# Shaping a nanobody against a DUF1508 domain

A single tryptophan, the only one in its chain, sits on a beta strand of the target, a DUF1508 domain-containing protein from Microbacteriaceae. The binder is a nanobody (VHH) with three variable loops, CDR1, CDR2 and CDR3. Every structure and binding effect described here is computed; none is measured.

Target sequence: MVTMTELFFLVDAGEGRWYVRHQLTDEPAGSILRTSRGYALMNTEKRPLGTYDTIADALRSLYATV

Starting binder: QVQLQESGGGLVQAGGSLRLSCAASGSIDSIKATGWYRQAPGKEREFVAGITSFRRTNYADSVKGRFTISRDNDTVYLQMNSLKPEDTAVYYCAANELPFLPVADDVDYWGQGTQVTVSS

Predicted complex (target, then binder):
């Protein structure tokens, strides 16, 4: 099983935005937006998955859905 | 612990090139991403480029097409071409135990910095 540290990486999209991609396939896995309340995580269908204090927490939550 | 040592900074004319190096030592098996940040006077430290243990690369928009990050074992390189005066900054090597370098607050290890000055 691929661990969280091996599953995803981030692509900087500028202006407090990042695309989340799968490390092995480079396929889309979601996105993250910095907001005044924290880091908002969305899946590939642009559905919100939550807002987190750190990007690492957002990725841990995304990992739990796969 | 991890120590990061930068080298290769200096003064260069606009349009010129420099290559920065970051040598990592210590407990480096846990590092999943290494890369570069920079800080110009009066500005916040900003992401420049990163490379993961799976060799996935990521660049800030302001440097795409001009800078190339690469890794050879324990050393990460930043090849900087077509340098502009706005690239003038202290460049810091950064390393993380997660496979990304999204913001400075999440970086696990910092180098001491190397000055890059681009004159017109």
């Amino acid at each position: 099983m691929v661990t969280m540290t091996e599953l995803f990486f981030l692509v900087d999209a500028g202006e407090g935005r990042w695309y989340v991609r799968h490390q092995l396939t480079d396929e889309p896995a979601g996105s993250i937006l910095r907001t005044s309340r924290g880091y908002a995580l969305m899946n590939t269908e642009k559905r919100p998955l939550g807002t987190y204090d750190t990007i690492a927490d957002a990725l841990r939550s995304l990992y739990a859905t796969v | 612990q991890v120590q990061l040592q930068e080298s290769g900074g200096g003064l260069v004319q606009a349009g010129g090139s420099l290559r920065l190096s970051c040598a990592a030592s210590g407990s480096i098996d846990s590092i999943k991403a290494t890369g570069w940040y920079r800080q110009a006077p009066g500005k916040e430290r900003e992401f420049v480029a990163g490379i993961t243990s799976f060799r996935r690369t990521n660049y800030a928009d302001s440097v795409k097409g001009r800078f190339t990050i690469s890794r050879d074992n324990d050393t990460v390189y930043l090849q900087m071409n077509s340098l502009k005066p706005e690239d003038t900054a202290v460049y810091y090597c950064a390393a993380n135990e997660l496979p990304f370098l999204p913001v400075a607050d999440d970086v696990d290890y910092w180098g001491q910095g190397t000055q890059v000055t681009v004159s017109s």

Positions are counted sequentially along each chain, not by an antibody numbering scheme. All mutations are in the binder. Each variant is built on, and compared with, the parent, meaning the best design so far.

## Across the three loops

Problem: Is it correct to say that a variant with R to A at position 56 and N to Q at position 58 outperforms the parent in predicted binding?

Solution: Incorrect; it underperforms and is set aside. In CDR2, a long, positive side chain shrinks to a methyl group and an amide reaches one carbon farther. Neither this variant nor the starting design settles reliably on the target, so contacts cannot explain the difference.

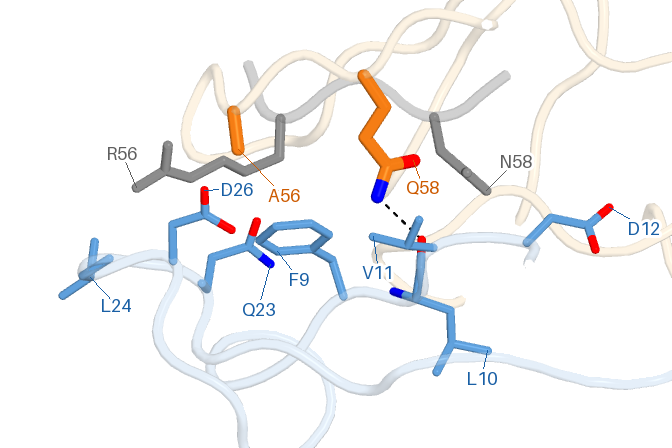
R to A at position 56 and N to Q at position 58 near target F9, D12, Q23 and D26, with old side chains gray, new ones orange and target residues blue. Throughout, dashed lines are the polar contacts of just the one model drawn; the text follows the consensus of the predictions, so the two can differ.

Problem: Is K to L at position 32, in CDR1, worth making?

Solution: Probably not; binding is predicted to fall. Leucine replaces a flexible, charged side chain with a branched hydrocarbon. Where the binder sits remains uncertain, and the parent keeps its lysine.

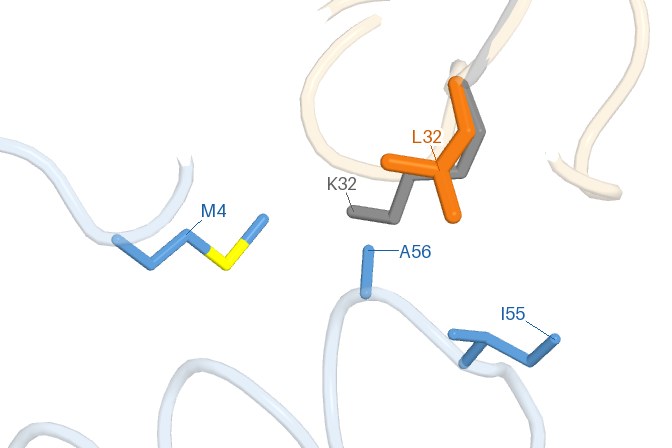
K to L at position 32, with the old binder laid onto the new pose, near target M4, I55 and A56.

Problem: Does F to D at position 100 undermine the parent's predicted binding?

Solution: Yes, it does, and the phenylalanine stays. An aromatic ring in CDR3 becomes a small acid that is costly to bury. Lost hydrophobic surface is a plausible cause, though no dependable model of the complex backs this up.

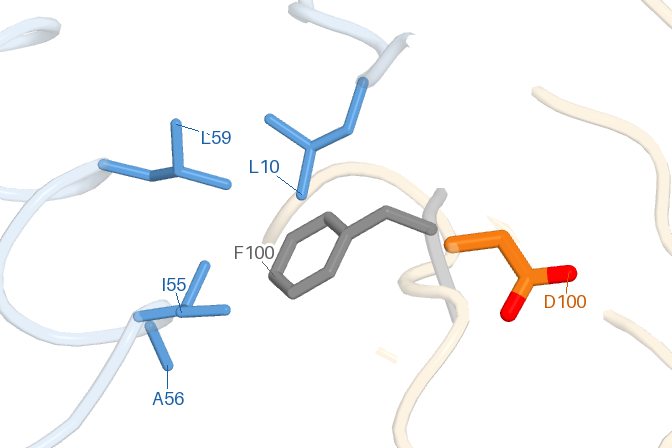
F to D at position 100, with target L10, I55, A56 and L59.

Problem: Describe the change in predicted affinity from F to L at position 54, R to I at position 56, P to G at position 99 and F to Y at position 100.

Solution: Predicted affinity falls, so all four are dropped. CDR2 loses a ring and a charge, while CDR3 gains flexibility and a hydroxyl. With the docking unresolved, no single mutation can be blamed.

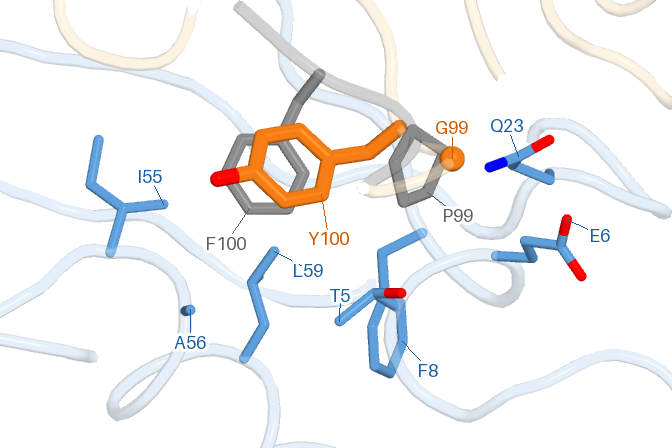
P to G at position 99 and F to Y at position 100, with target T5, F8, Q23 and L59.

Problem: True or false: K to E at position 32 with L to W at position 98 is expected to cost some binding.

Solution: True; predicted binding weakens, and the parent stands. The pair reverses a charge in CDR1 and adds a bulky ring to CDR3, but neither residue can be assigned a partner on the target.

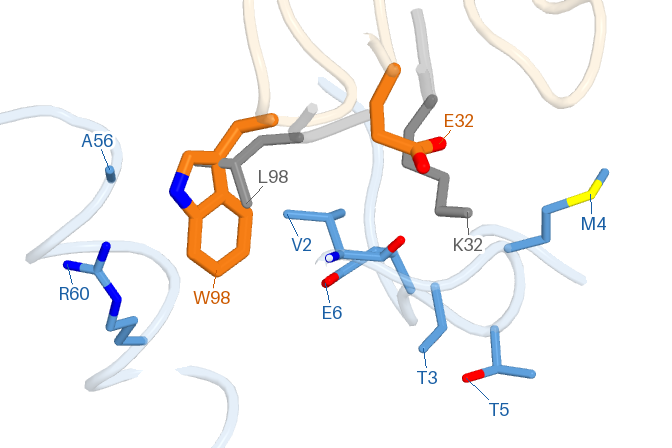
K to E at position 32 and L to W at position 98, with target M4, T5, E6 and R60.

Problem: With F to H at position 54, Y to H at position 59, P to V at position 99 and F to D at position 100, would the modelled complex be more or less stable?

Solution: Less stable, and the set is discarded. Three aromatic residues in CDR2 and CDR3 become more polar, and a proline restraint disappears. Aspartate 100 has already fared poorly alone, but its share here is unknown and the binding geometry is undefined.

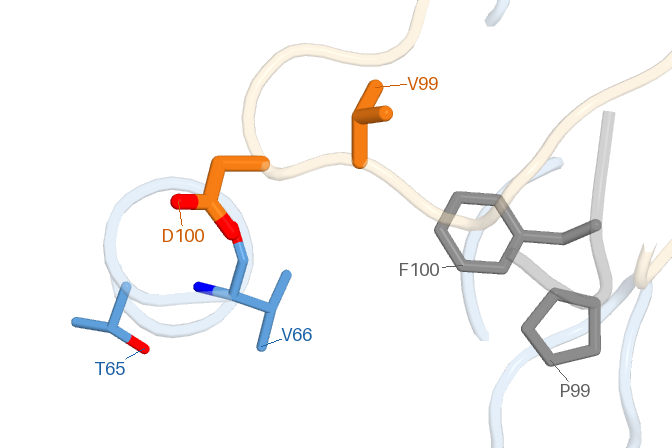
P to V at position 99 and F to D at position 100, with the old binder laid onto the new pose, near target T65 and V66.

Problem: Is it correct to say that F to H at position 54, P to A at position 99, P to Q at position 102 and D to L at position 106 together outperform the parent in predicted binding?

Solution: Incorrect; the variant underperforms and is not kept. Removing two prolines may loosen CDR3, but that is only a guess, because the model offers no trustworthy contacts.

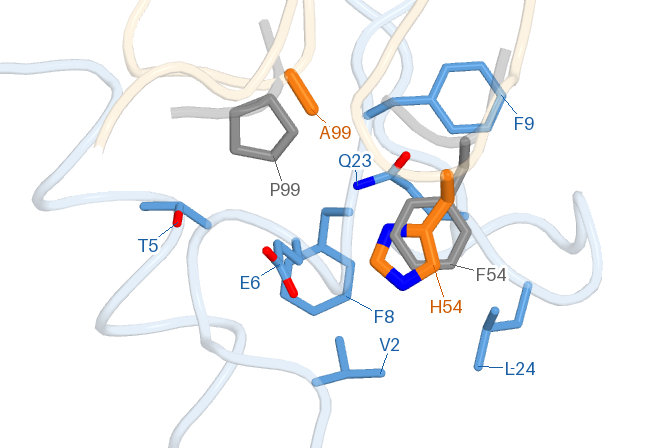
F to H at position 54 and P to A at position 99, with target T5, E6, Q23 and L24.

## Around CDR2

Problem: Is T to R at position 57 worth making?

Solution: Probably not; a drop in binding is predicted. A short, beta-branched residue becomes long and positive, with no identifiable partner on the target. The threonine stays.

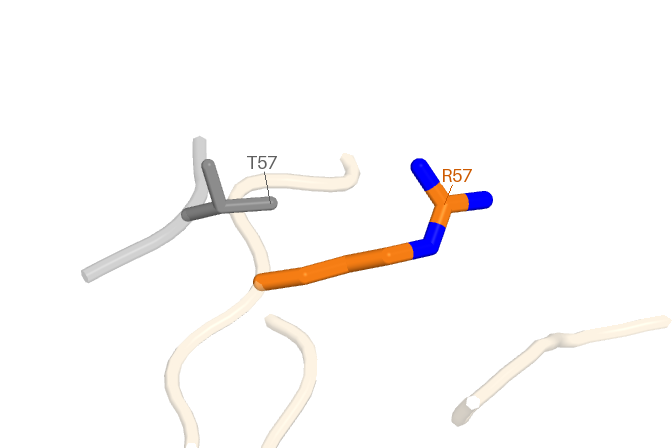
T to R at position 57, with no target residue close enough to be drawn.

Problem: Does R to T at position 56 with L to F at position 98 undermine the parent's predicted binding?

Solution: Yes, and both are dropped. CDR2 loses a charge and CDR3 gains a ring. Every variant lacking arginine 56 has fallen behind, but each carries other mutations and none docks convincingly.

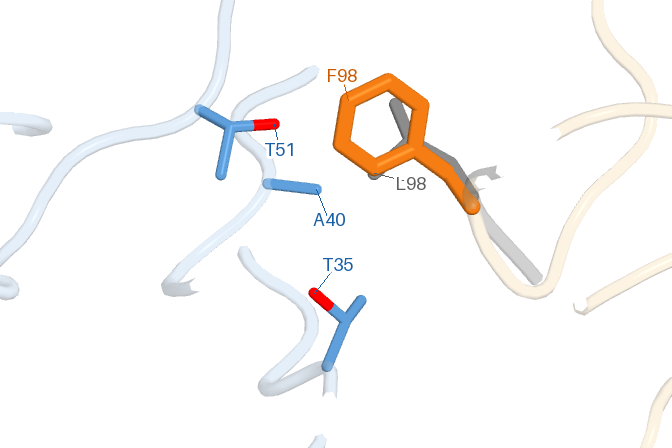
L to F at position 98, with the old binder laid onto the new pose, near target T35, A40 and T51.

Problem: Describe the change in predicted affinity from T to F at position 57.

Solution: Predicted affinity falls, leaving the parent unchanged. Since both a charged and an aromatic replacement do worse, threonine's compact, strand-friendly shape may matter. No contacts are available to test that idea.

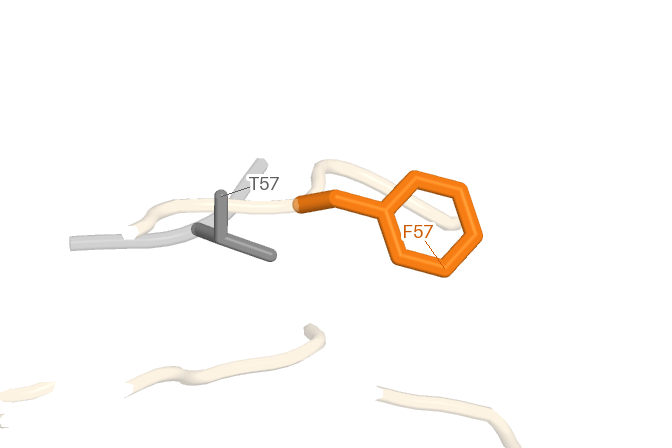
T to F at position 57, with no target residue near enough to appear.

Problem: True or false: F to V at position 54 is expected to cost some binding.

Solution: True; some predicted binding is lost, so phenylalanine remains. Valine is still hydrophobic but lacks the ring's reach and flat face. That could matter, although the binder's placement is still unclear.

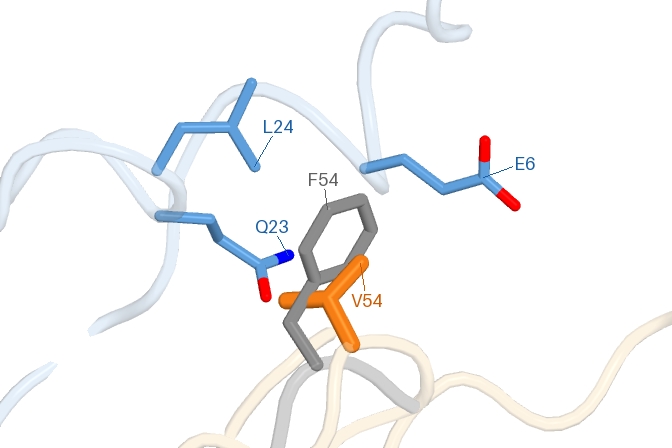
F to V at position 54, with target E6, Q23 and L24.

## Along CDR3

Problem: With P to S at position 102 and D to E at position 106, would the modelled complex be more or less stable?

Solution: More stable, and this variant becomes the parent. The binder now has a credible position on the target. Its S102 rests against target W18, the lone tryptophan, and I55. Its E106 lies against target T54 and I55 and hydrogen bonds to the backbone of I55 and A56.

An acid suits the start of a helix, where backbone NH groups are often unpaired, and serine may free the loop to fit beside the tryptophan. The mutations arrive together, so neither can take the credit alone.

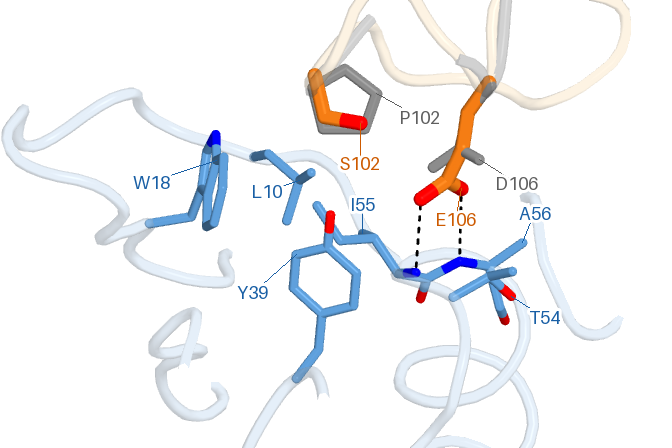
P to S at position 102 and D to E at position 106, with target W18, T54, I55 and A56.

Problem: Is it correct to say that F to W at position 100 outperforms the parent in predicted binding?

Solution: Incorrect; performance is on par, and the parent is retained. Binder F100 sits against target L10, I55, A56 and L59, a hydrophobic patch between strand and helix. Tryptophan keeps L10, A56 and L59 but loses I55. The patch appears to accept either ring, with no reward here for extra size.

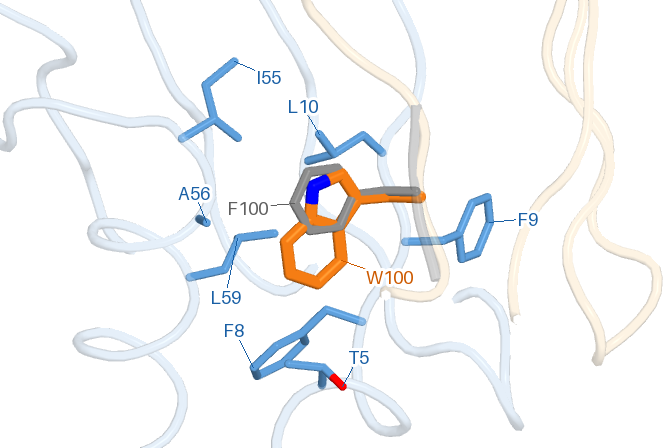
F to W at position 100, with target L10, I55, A56 and L59.

Problem: Is P to S at position 99 worth making?

Solution: Probably, yes. A large gain in binding is predicted, and the variant becomes the parent. The proline leans on target T5 and E6 and makes a backbone hydrogen bond to Q23. Serine gives up that bond but still touches E6, pairs backbone to backbone with T5, and hydrogen bonds through its side chain to the backbone of T5 and F8. Neighbouring binder L98 also gains contact with target M4 and A56.

The likely explanation is that serine supplies a backbone NH and a hydroxyl, both absent from proline, to satisfy the target's exposed main chain. Glycine, valine and alanine have been tried here only alongside other mutations, so they offer no clean comparison.

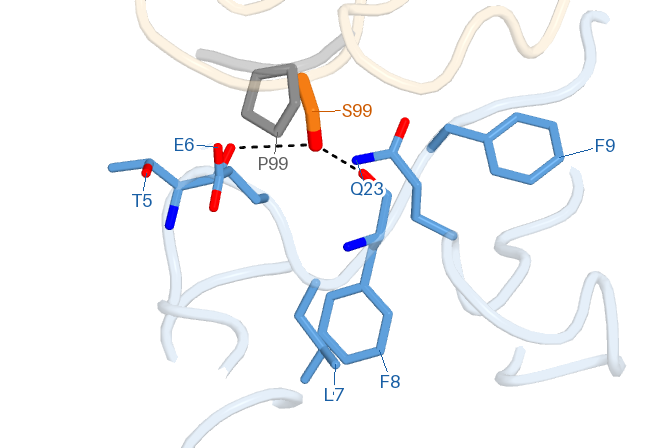
P to S at position 99, with target T5, E6, F8 and Q23.

## CDR2 and CDR3 on the target surface

Problem: Does T to D at position 52 with S to G at position 99 undermine the parent's predicted binding?

Solution: Yes, severely, and the pair is rejected. In the parent, binder T52 hydrogen bonds to target Q23, and S99 grips the backbone of T5 and F8. The variant no longer has a well-defined position. Glycine removes the hydroxyl and aspartate may put a charge in a confined spot; either or both could be responsible.

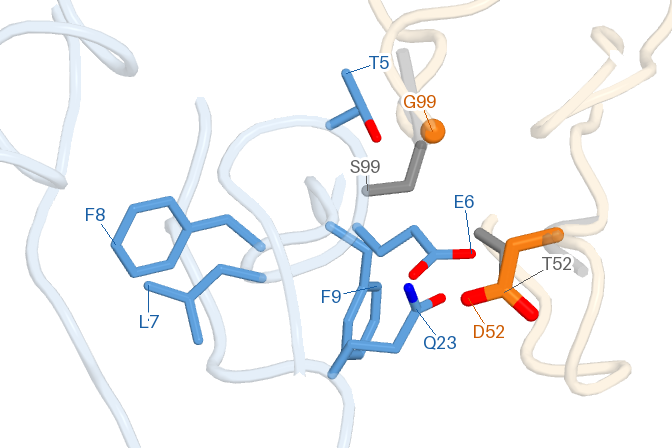
T to D at position 52 and S to G at position 99, with the variant laid onto the earlier design's pose, near target T5, F8 and Q23.

Problem: Describe the change in predicted affinity from N to S at position 58, L to H at position 98, F to W at position 100 and E to D at position 106.

Solution: Predicted affinity rises, and all four pass into the new parent. Binder W100 keeps the phenylalanine's contacts with target L10, A56 and L59, loses I55, and adds M4 and F9. Binder T52 now touches target F9 as well.

The other mutations shed contacts. At position 58, asparagine touches target V11 and D12 and bonds to the backbone of L10 and D12, whereas serine keeps only the D12 bond. At position 98, histidine retains target T5 but not leucine's M4 and A56. Position 106 returns to aspartate, losing its bonds to the helix and only grazing target I55.

Perhaps the smaller or more polar neighbours let the tryptophan settle more fully. It makes no clear difference alone in the earlier parent, however, so the gain belongs to the set.

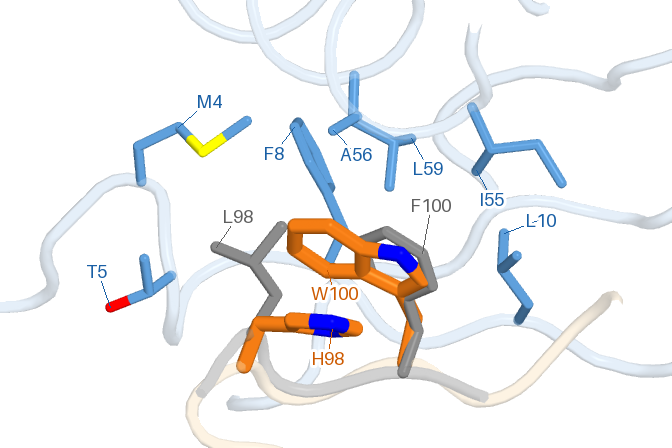
L to H at position 98 and F to W at position 100, with target M4, T5, L10, A56 and L59.

Problem: True or false: Y to D at position 59 with S to R at position 102 is expected to cost some binding.

Solution: True; the predicted loss is large, and the parent stands. Binder Y59 only brushes target D12, while S102 rests on W18. After the mutations, the complex cannot be modelled with confidence. Aspartate may repel target D12, or arginine may be too long for the space beside W18; this variant cannot separate the two.

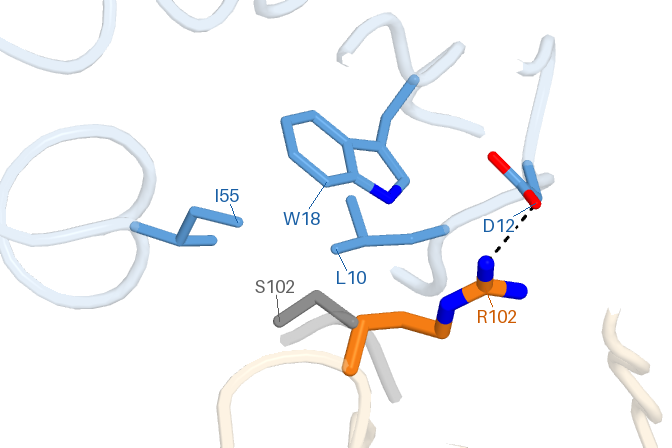
S to R at position 102, with target L10, D12, W18 and I55.

Problem: With T to W at position 52, would the modelled complex be more or less stable?

Solution: Far less stable, so the threonine stays. It fits against target F9 while hydrogen bonding to Q23, and with tryptophan the binder loses its defined placement. The large ring probably crowds this spot and cannot reproduce the hydroxyl's bond.

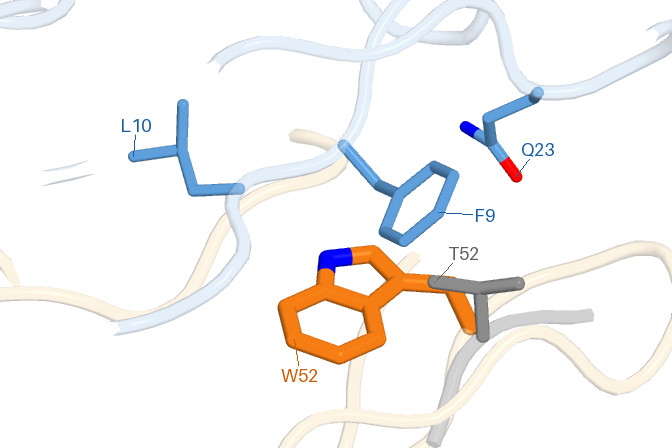
T to W at position 52, with target F9, L10 and Q23.

## The interface as a whole

The best design differs from the start at binder S58, H98, S99, W100 and S102. Its predicted binding is far better, and its interface is modelled with confidence.

Final binder: QVQLQESGGGLVQAGGSLRLSCAASGSIDSIKATGWYRQAPGKEREFVAGITSFRRTSYADSVKGRFTISRDNDTVYLQMNSLKPEDTAVYYCAANEHSWLSVADDVDYWGQGTQVTVSS

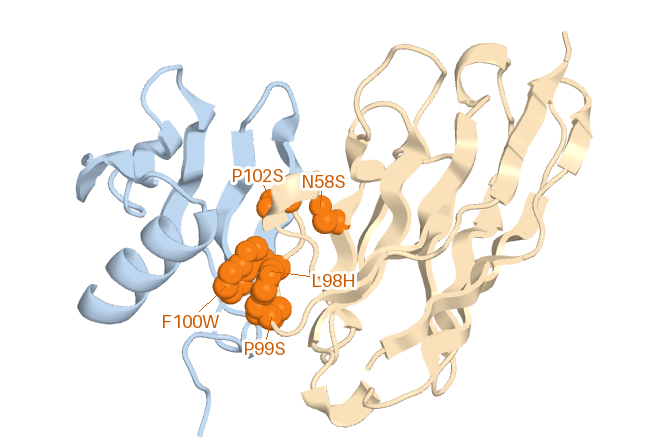
The final complex, with the target pale blue, the binder pale orange and side chains that differ from the start as orange spheres.

The predictions favor a CDR3 that combines backbone recognition with hydrophobic packing. The clearest single gain is serine at position 99, bonded to the main chain of target T5 and F8. Position 100 suits a large aromatic residue, with tryptophan covering target M4, F9, L10, A56 and L59. A small serine at position 102 joins binder V103 against target W18, while binder H98 touches target T5 and K32 meets T5 and E6. The helix bonds from position 106 appear dispensable.

In CDR2, the predictions favor compact hydroxyl side chains: T52 between target F9 and Q23, and S58 bonded to the backbone of D12, which framework F47 also touches. Binder F54 covers target Q23 and L24, and R56 bonds to their backbone while lying against F9 and D26.

The predictions argue most directly against proline at position 99 and bulk at position 52. Acids at positions 52 and 59, glycine at 99 and arginine at 102 are suspect, but appear only in combinations. The evidence against an acid at 100, or against replacing K32, F54, R56 or T57, is weaker because it comes from designs whose placement is uncertain.